Interviewer: What is the target?

Designer: An AraC family transcriptional regulator from Actinomycetes, possibly just one domain of it. The site is a largely helical surface, mixing hydrophobic and charged side chains, with a loop near the N-terminus alongside.

Interviewer: The target sequence is: MADLEDATAFPLVAFASTVQFAPGERPAFPRVSSRMILASAGGAGRVEVDGTLLDVVPGTILVLPWNHAVRYLPDPDDPYVVYGAHLIPHHDADVPVELAVPHDGAHPLSGASWRSDAVLGIGSGLVVTDDGARPVLMTLAKLVAQVWDRGEPSVDVARALGVLLVAELDARGVLPQHDRDLPLRLRRALTWITADLSREIGLPELAAAADCSPSTVTRLFRTHLGCSPMSWVLDRRMDEARRLLSTTTLPVQQVARRVGVADGFYFSRVFHQRTGLSPTQWRERRSAP

The starting 90-residue minibinder is: MKKKKKFLDKIIKILKKLADIFKSYKTAVAKMIILYAMALIILAKFMKDGDDDDETILELLKYHLKKLKKDIKKFIKKKKKKKKKKKKKK

Co-folded model of the target and the binder:
């Protein structure tokens, strides 16, 4: 019933691999159009994701935002080995699948309307966790990478693996038996946010909507959705901005106001950070081939 | 272990039969159930063919089998509600 949009799209793993970095290798990609699971099997180093520098040690698991910028900085003496899996949370069921992942904004699949992020329980932002907290996710990342290491799978296998990853990443399935059991207070906050993205949304407003303290609402978001409340809100605003830019002729400043980001300069900067393109570039790209 | 392989073979057979049953339904939810069953077959085959006796993988399989059963129950309940609605409208 509330799942009609999800009913026309299915998850997909578009690519995966085990990557062993050579000493001194430091590749960087400005806009990767996936929700990537990056899991370290061993070694050390750092990774920069959308400007945030993170240490990577054995057992580190990162879930990278859709359209992320990434720079790999493996340790020169003990470079990490990672399992990488590129999840497309929603792929339109009616569009033939191409098992490929854009790594910059010039790729034809970059910005394709039939591929999109989704609201998952782990949240839309950068997630930093480990195999102690999420041993299942580590196991799945390894399994998915090994499938591709043996050769490109069929589309049906890629879809099935996508379903398995989404089941693990969805907050409704993160806690055992958590399908309709999201706490009422959290559901109130989520409903309140999505009812009107244009309003002032801060921690006090969310706490009031959830009928609990700011610390409680923050804990609910982290426990059940894997991210901060304000990160979740910002992701929803950027999702709506992409939709408005793609489906309307509204000026960029109007789009910013509609999604609750009144400062147009800040809006453009955050949009670029999350998509790899300015709002104007995003709109122009949507009209190309 | 021969016991583990026999158990996994049984699970694979059950999941294949389940996927076949749901092919008769043309809803997106039924397609999701089929894909989920396929994912669990892949996982079970991975466990069967590997030398890894990892309890984490076995617990993963058990967890998702329970979740799949729950999704199937929801699908059946939704179908019964739709049948009642159609009868009432007539």
């Amino acid at each position: 019933m509330a799942d009609l949009e999800d009913a026309t799209a299915f998850p997909l793993v578009a690519f995966a691999s085990t990557v062993q970095f050579a000493p001194g290798e430091r590749p960087a990609f400005p806009r990767v159009s996936s929700r990537m699971i990056l899991a370290s099997a061993g070694g050390a180093g750092r990774v920069e994701v959308d400007g945030t520098l993170l240490d990577v040690v054995p057992g580190t698991i990162l879930v990278l935002p859709w359209n992320h910028a990434v720079r790999y900085l493996p340790d020169p003496d003990d470079p990490y080995v990672v399992y990488g899996a590129h999840l497309i949370p929603h792929h339109d069921a009616d569009v033939p699948v191409e098992l490929a992942v854009p790594h910059d904004g010039a790729h034809p699949l970059s910005g394709a309307s039939w591929r999109s992020d989704a609201v998952l329980g782990i949240g839309s932002g950068l997630v930093v966790t480990d195999d102690g907290a999420r041993p299942v996710l580590m196991t799945l990342a390894k399994l998915v990478a090994q499938v591709w290491d043996r050769g490109e799978p069929s589309v049906d296998v890629a879809r099935a693996l996508g379903v398995l990853l989404v089941a693990e990443l969805d907050a409704r399935g993160v806690l055992p038996q958590h399908d309709r059991d999201l706490p009422l207070r959290l559901r109130r906050a989520l409903t309140w946010i999505t009812a009107d993205l244009s309003r002032e949304i801060g921690l006090p407003e969310l706490a009031a909507a959830a009928d609990c303290s700011p610390s409680t609402v923050t804990r609910l978001f982290r426990t059940h959705l894997g991210c901060s409340p304000m990160s979740w809100v910002l992701d929803r605003r950027m999702d709506e901005a992409r939709r408005l830019l793609s489906t309307t002729t509204l000026p960029v400043q109007q789009v910013a106001r509609r999604v609750g980001v009144a400062d147009g300069f800040y809006f453009s900067r955050v949009f670029h950070q999350r998509t790899g393109l300015s709002p104007t570039q995003w709109r122009e790209r949507r009209s190309a081939p | 272990m021969k016991k583990k392989k026999k158990f996994l073979d049984k699970i694979i057979k059950i999941l294949k039969k389940l996927a076949d049953i749901f092919k008769s339904y043309k809803t997106a939810v039924a397609k999701m159930i089929i894909l989920y069953a396929m994912a669990l077959i892949i996982l079970a085959k991975f466990m069967k063919d590997g030398d890894d006796d990892d309890e984490t993988i076995l617990e993963l399989l058990k967890y998702h089998l329970k979740k799949l059963k729950k999704d199937i129950k929801k699908f059946i309940k939704k179908k019964k509600k739709k049948k009642k609605k159609k009868k009432k409208k007539k």

How are its variants judged?

Designer: Each is compared with the baseline, the best design so far. All structures and outcomes are computed predictions about the interface, not measurements.

Interviewer: Take binder Leu35 to Asp, Tyr63 to Val and Lys74 to Glu. Only Leu35 has steady target contacts: Phe10, Arg159 and Val163.

Designer: The variant ranks worse. Asp35 forms a salt bridge with Arg159, but the binder shifts and loses its packing on Phe10. The charge pair may not repay the lost hydrophobic contact.

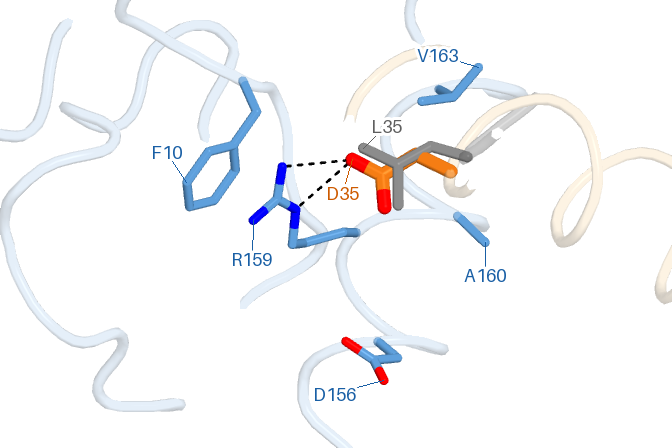
Leu35 to Asp near Phe10, Arg159 and Val163, with the old side chain gray, the new one orange and target residues blue. The close-ups each come from a single predicted structure, whose polar contacts are dashed; the text goes by what most predictions agree on, which may be fewer bonds.

Interviewer: What about Leu35 to Ala, with Lys5 to Asn and Tyr63 to Leu, both at positions without target contact?

Designer: Predicted affinity falls sharply. Ala35 keeps only the target's Arg159, probably being too short to span the patch.

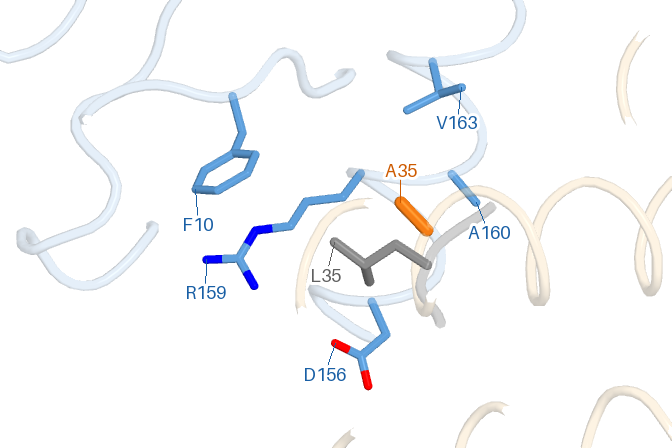
Leu35 to Ala near Phe10, Arg159 and Val163.

Interviewer: Now Lys31 to Leu, Ala39 to Asn and Phe46 to Trp. On the target, Lys31 meets Phe10, Ala39 meets Ala160 and Leu164, and Phe46 meets Leu143.

Designer: It is far inferior by the score. No reliable binding arrangement emerges, so contacts cannot explain why.

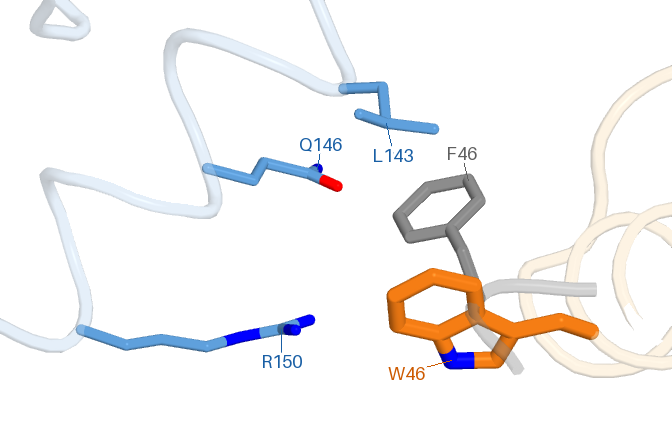
Phe46 to Trp near Leu143, Gln146 and Arg150, with the variant overlaid on the earlier pose.

Interviewer: And Ala28 to Leu, Met32 to Val and Ile57 to Leu? Ala28 touches the target's Ala7; Met32 its Phe10, Pro11 and Val163; Ile57 its Thr139.

Designer: That underperforms in silico. Leu28 reaches Phe10 and Ala93, and Leu57 keeps Thr139. Val32 touches Leu4 and Phe10 but misses Val163, perhaps lacking methionine's reach.

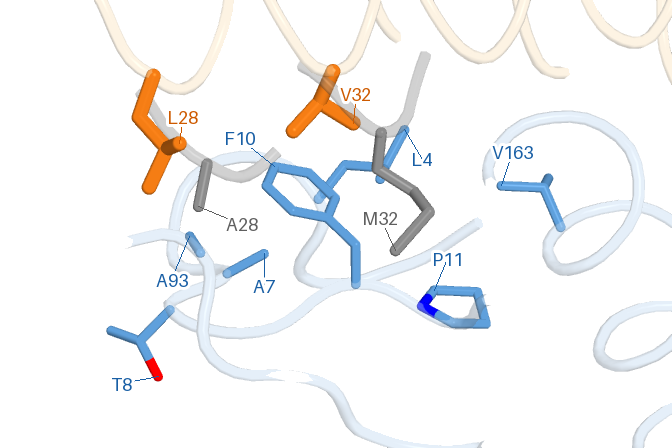
Met32 to Val and Ala28 to Leu near Leu4, Phe10, Ala93 and Val163.

Interviewer: Suppose Leu35 to Glu, on the Phe10 patch, joins Ile57 to Leu, against Thr139, and Lys78 to Glu, which has no partner.

Designer: This is predicted to diminish binding. Glu35 pairs with the target's Arg159 and Arg180, while Leu57 only grazes Thr139. Again, salt bridges may not make up for lost packing.

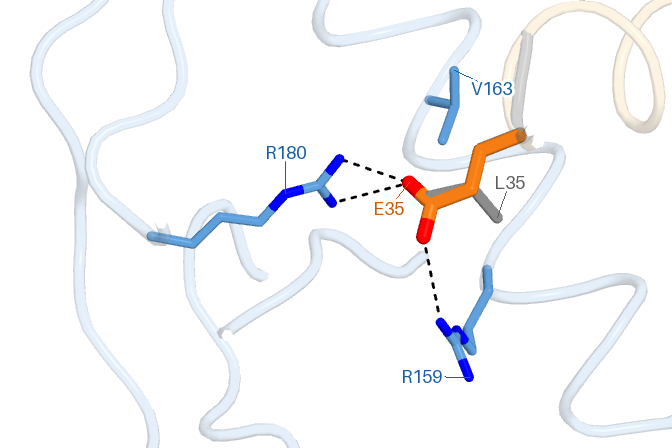
Leu35 to Glu near Arg159, Val163 and Arg180, with the old binder overlaid on the new pose.

Interviewer: How about Ala28 to Tyr, Met38 to His and Lys70 to Leu? Ala28 rests on the target's Ala7 and Met38 on Asp156, while Lys70 is free.

Designer: It ranks worse. Tyr28 just brushes Pro176 and His38 loses steady contact, so the rings seem to offer little packing in return.

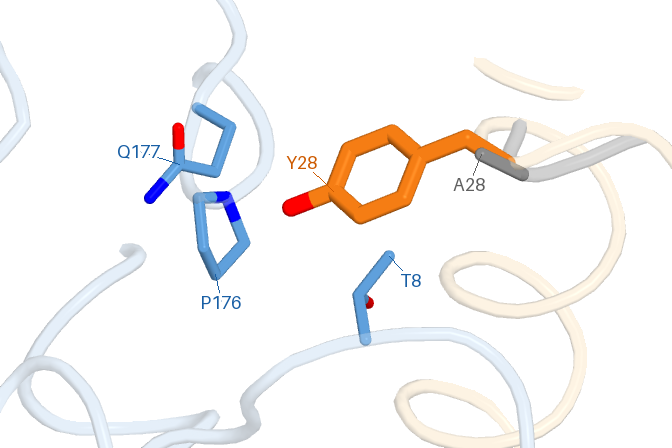
Ala28 to Tyr near Thr8, Pro176 and Gln177, with the old binder overlaid on the new pose.

Interviewer: Consider Ala28 to Gly, Met38 to Leu and Ala39 to Gly, which start against the target's Ala7, Asp156 and the Ala160–Leu164 pair, respectively.

Designer: Predicted affinity rises, and this becomes the baseline. The glycines make only faint contact, but Leu38 covers Asp156 and Ala160. Binder Leu35 gains Ala160, and Tyr36 and Leu40 gain Leu164. Smaller side chains may let the helix settle closer, though no substitution is isolated.

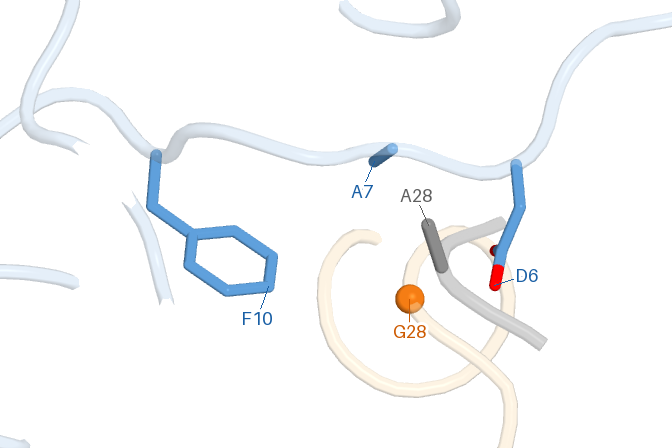
Ala28 to Gly near Asp6, Ala7 and Phe10.

Interviewer: Then Lys31 to Met, Leu35 to Glu and Lys67 to Ile? Lys31 lies on the target's Phe10 near Arg159. Leu35 covers both, plus Ala160 and Val163. Lys67 hydrogen-bonds to Ala167's backbone.

Designer: The variant underperforms badly in silico. Met31 keeps Phe10, but Ile67 loses contact. Glu35 hydrogen-bonds to Ala160's backbone yet sits near the target's Asp156, which likely repels it.

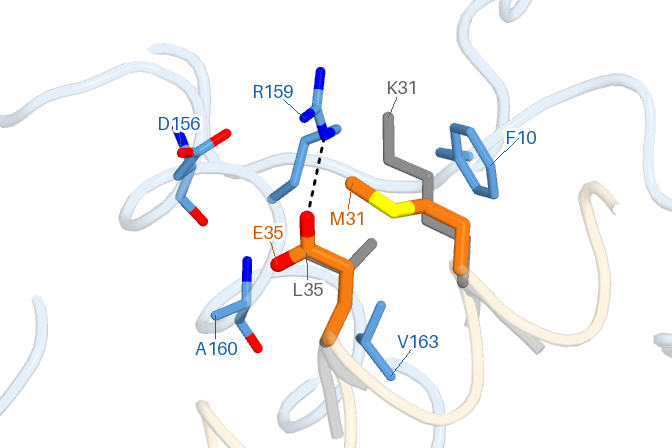
Leu35 to Glu and Lys31 to Met near Phe10, Asp156, Arg159 and Ala160.

Interviewer: What of Tyr36 to Arg, Asp49 to Glu and Lys78 to Gln? Tyr36 touches the target's Val163, Leu164, Ala167 and Val174, Lys78 touches Leu4, and Asp49 has no partner.

Designer: It is superior by the score, so all three enter the baseline. Glu49 forms a salt bridge with the target's Arg150, and binder Phe46 gains Val147 and Arg150. Glutamate's extra length may help, since the others show no obvious benefit: Gln78 loses contact, and Arg36 sits near the like-charged Arg180.

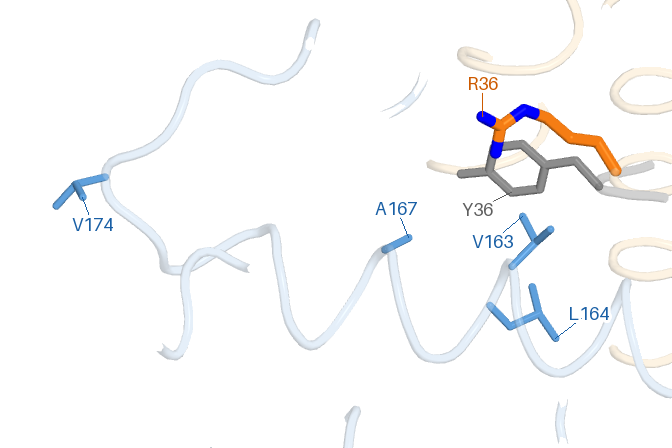
Tyr36 to Arg near Val163, Leu164, Ala167 and Val174.

Interviewer: Take Leu35 to Ala, Gly39 to Ala and Thr56 to Ile. Leu35 now covers the target's Phe10, Asp156, Arg159 and Val163. Gly39 skims Ala160 and Leu164. Thr56 touches Pro135, Val136 and Thr139, hydrogen-bonding to the last.

Designer: It ranks far worse. Ala35 keeps only Val163, and Ile56 only Thr139, without the hydrogen bond. Ala39 presses on Ala160, Val163 and Leu164, possibly nudging the helix out of place.

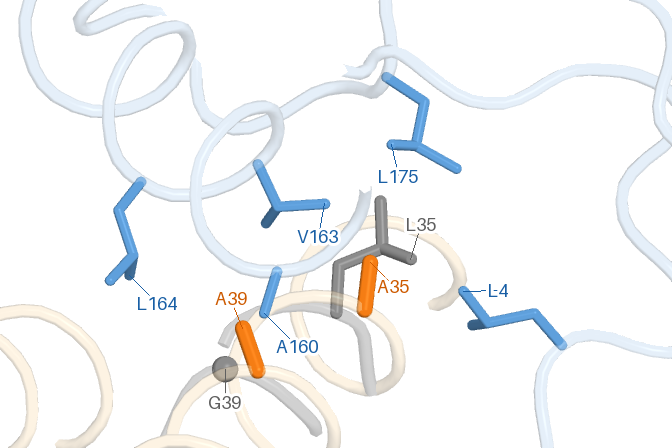
Leu35 to Ala and Gly39 to Ala near Ala160, Val163 and Leu164, with the old binder overlaid on the new pose.

Interviewer: And Gly28 to Phe, Lys31 to Tyr and Leu43 to Trp? Gly28 skims the target's Thr8 and Phe10, Lys31 touches Phe10 and pairs with Asp156, and Leu43 meets Leu164.

Designer: Predicted affinity drops steeply, and the binder finds no dependable placement. Crowding by the rings is plausible, but there are no contacts to confirm it.

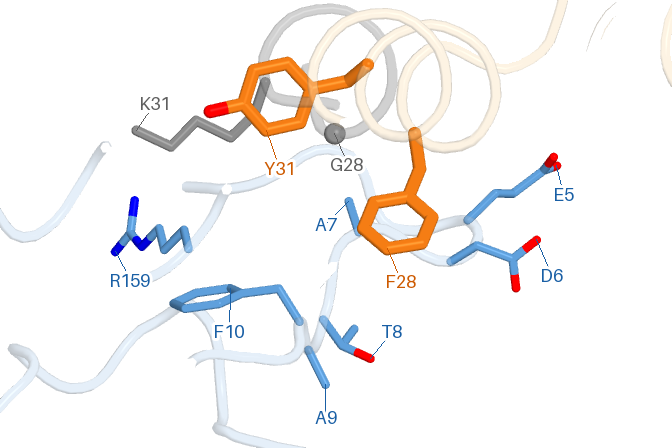
Gly28 to Phe and Lys31 to Tyr near Thr8, Phe10 and Arg159.

Interviewer: Suppose Leu35 to Asp, on the Phe10 patch, comes with Leu60 to Phe and Lys85 to Pro. Leu60 touches the target's Val136 and Leu140; Lys85 is free.

Designer: It ranks about level, and the baseline stays. Asp35 pairs with Arg159, while Phe60 adds Ala167 and Glu168. That wider packing may offset losing the leucine.

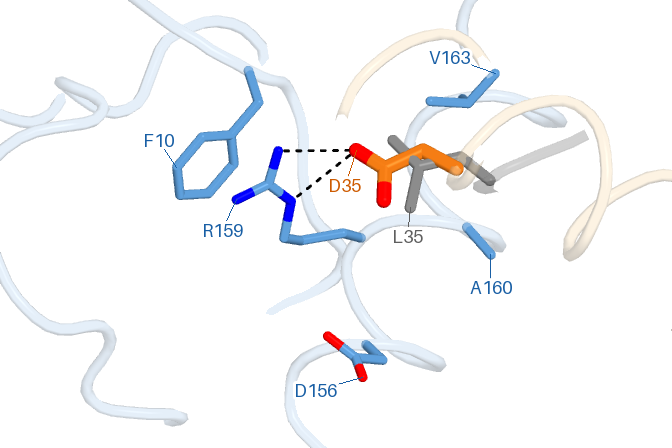
Leu35 to Asp near Phe10, Asp156, Arg159 and Val163.

Interviewer: What about Val29 to Thr, at a position without contact, plus Leu35 to Ala on the Phe10 patch and Thr56 to Ile beside the target's Pro135, Val136 and Thr139?

Designer: Predicted affinity is essentially unchanged, so the baseline holds. Ile56 keeps those neighbours, Ala35 grazes Ala160 and Val163, and Thr29 brushes Leu4, Glu5 and Asp6. The earlier variant sharing Ala35 and Ile56 also has Ala39, which casts suspicion on that methyl group, although Thr29 could be compensating here.

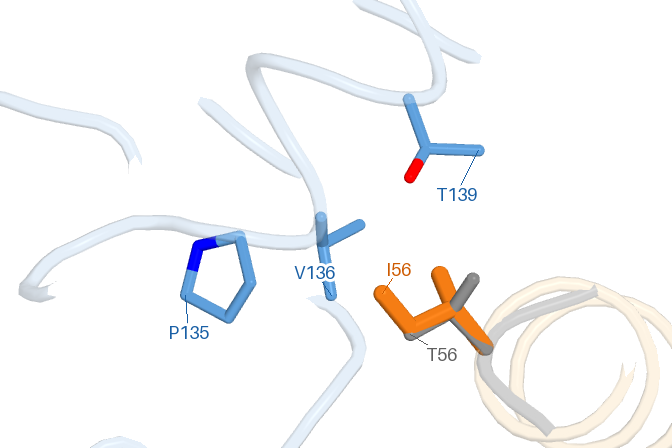
Thr56 to Ile near Pro135, Val136 and Thr139, with the old binder overlaid on the new pose.

Interviewer: And Ile42 to Val, Leu43 to Phe and Lys74 to Leu? They meet the target's Leu161, Leu164 and, faintly, Asp181, respectively.

Designer: The variant performs much like the baseline in silico and isn't kept. Val42 lightly touches Leu161 and nearby side chains, Phe43 switches to Leu143, and Leu74 loses contact. Hydrophobic packing seems to be redistributed without a net gain.

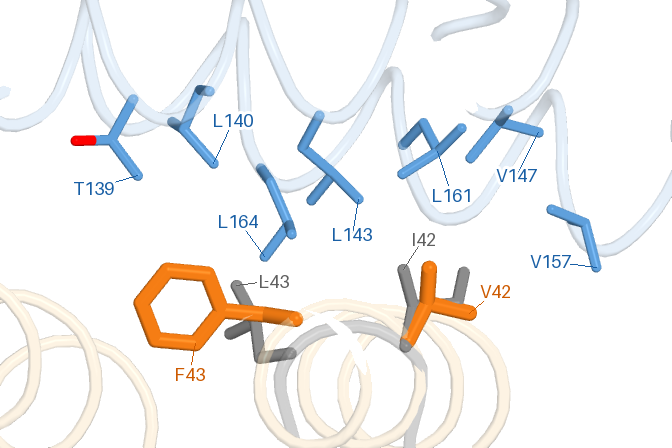
Ile42 to Val and Leu43 to Phe near Leu143, Val147, Leu161 and Leu164.

Interviewer: Which design comes out best?

Designer: The one carrying Gly28, Arg36, Leu38, Gly39, Glu49 and Gln78. It ranks far better than the start, with a confidently predicted interface.

Its sequence is: MKKKKKFLDKIIKILKKLADIFKSYKTGVAKMIILRALGLIILAKFMKEGDDDDETILELLKYHLKKLKKDIKKFIKQKKKKKKKKKKKK

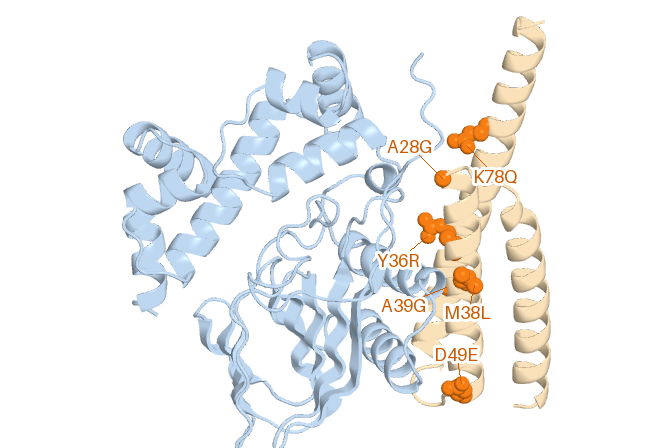
The final complex, with the target pale blue, the binder pale orange and side chains that differ from the start as orange spheres.

Interviewer: So what does this target want?

Designer: The predictions favor a hydrophobic helix face: binder Met32 and Leu35 on the target's Phe10 and Val163, Ile42 on Leu161, Leu43 on Leu164, and Phe46 on Leu143 and Val147. From the next helix, Thr56 and Leu60 cover Val136. Around these, binder Lys31, Glu49 and Asp53 pair with the target's Asp156, Arg150 and Lys142.

They also favor glycine at binder positions 28 and 39, alongside Leu38. Avoid bulk at 28 and 39, and be wary of acidic or tiny residues at 35, where such variants at best break even. Because the substitutions come in groups, each of these preferences remains an inference.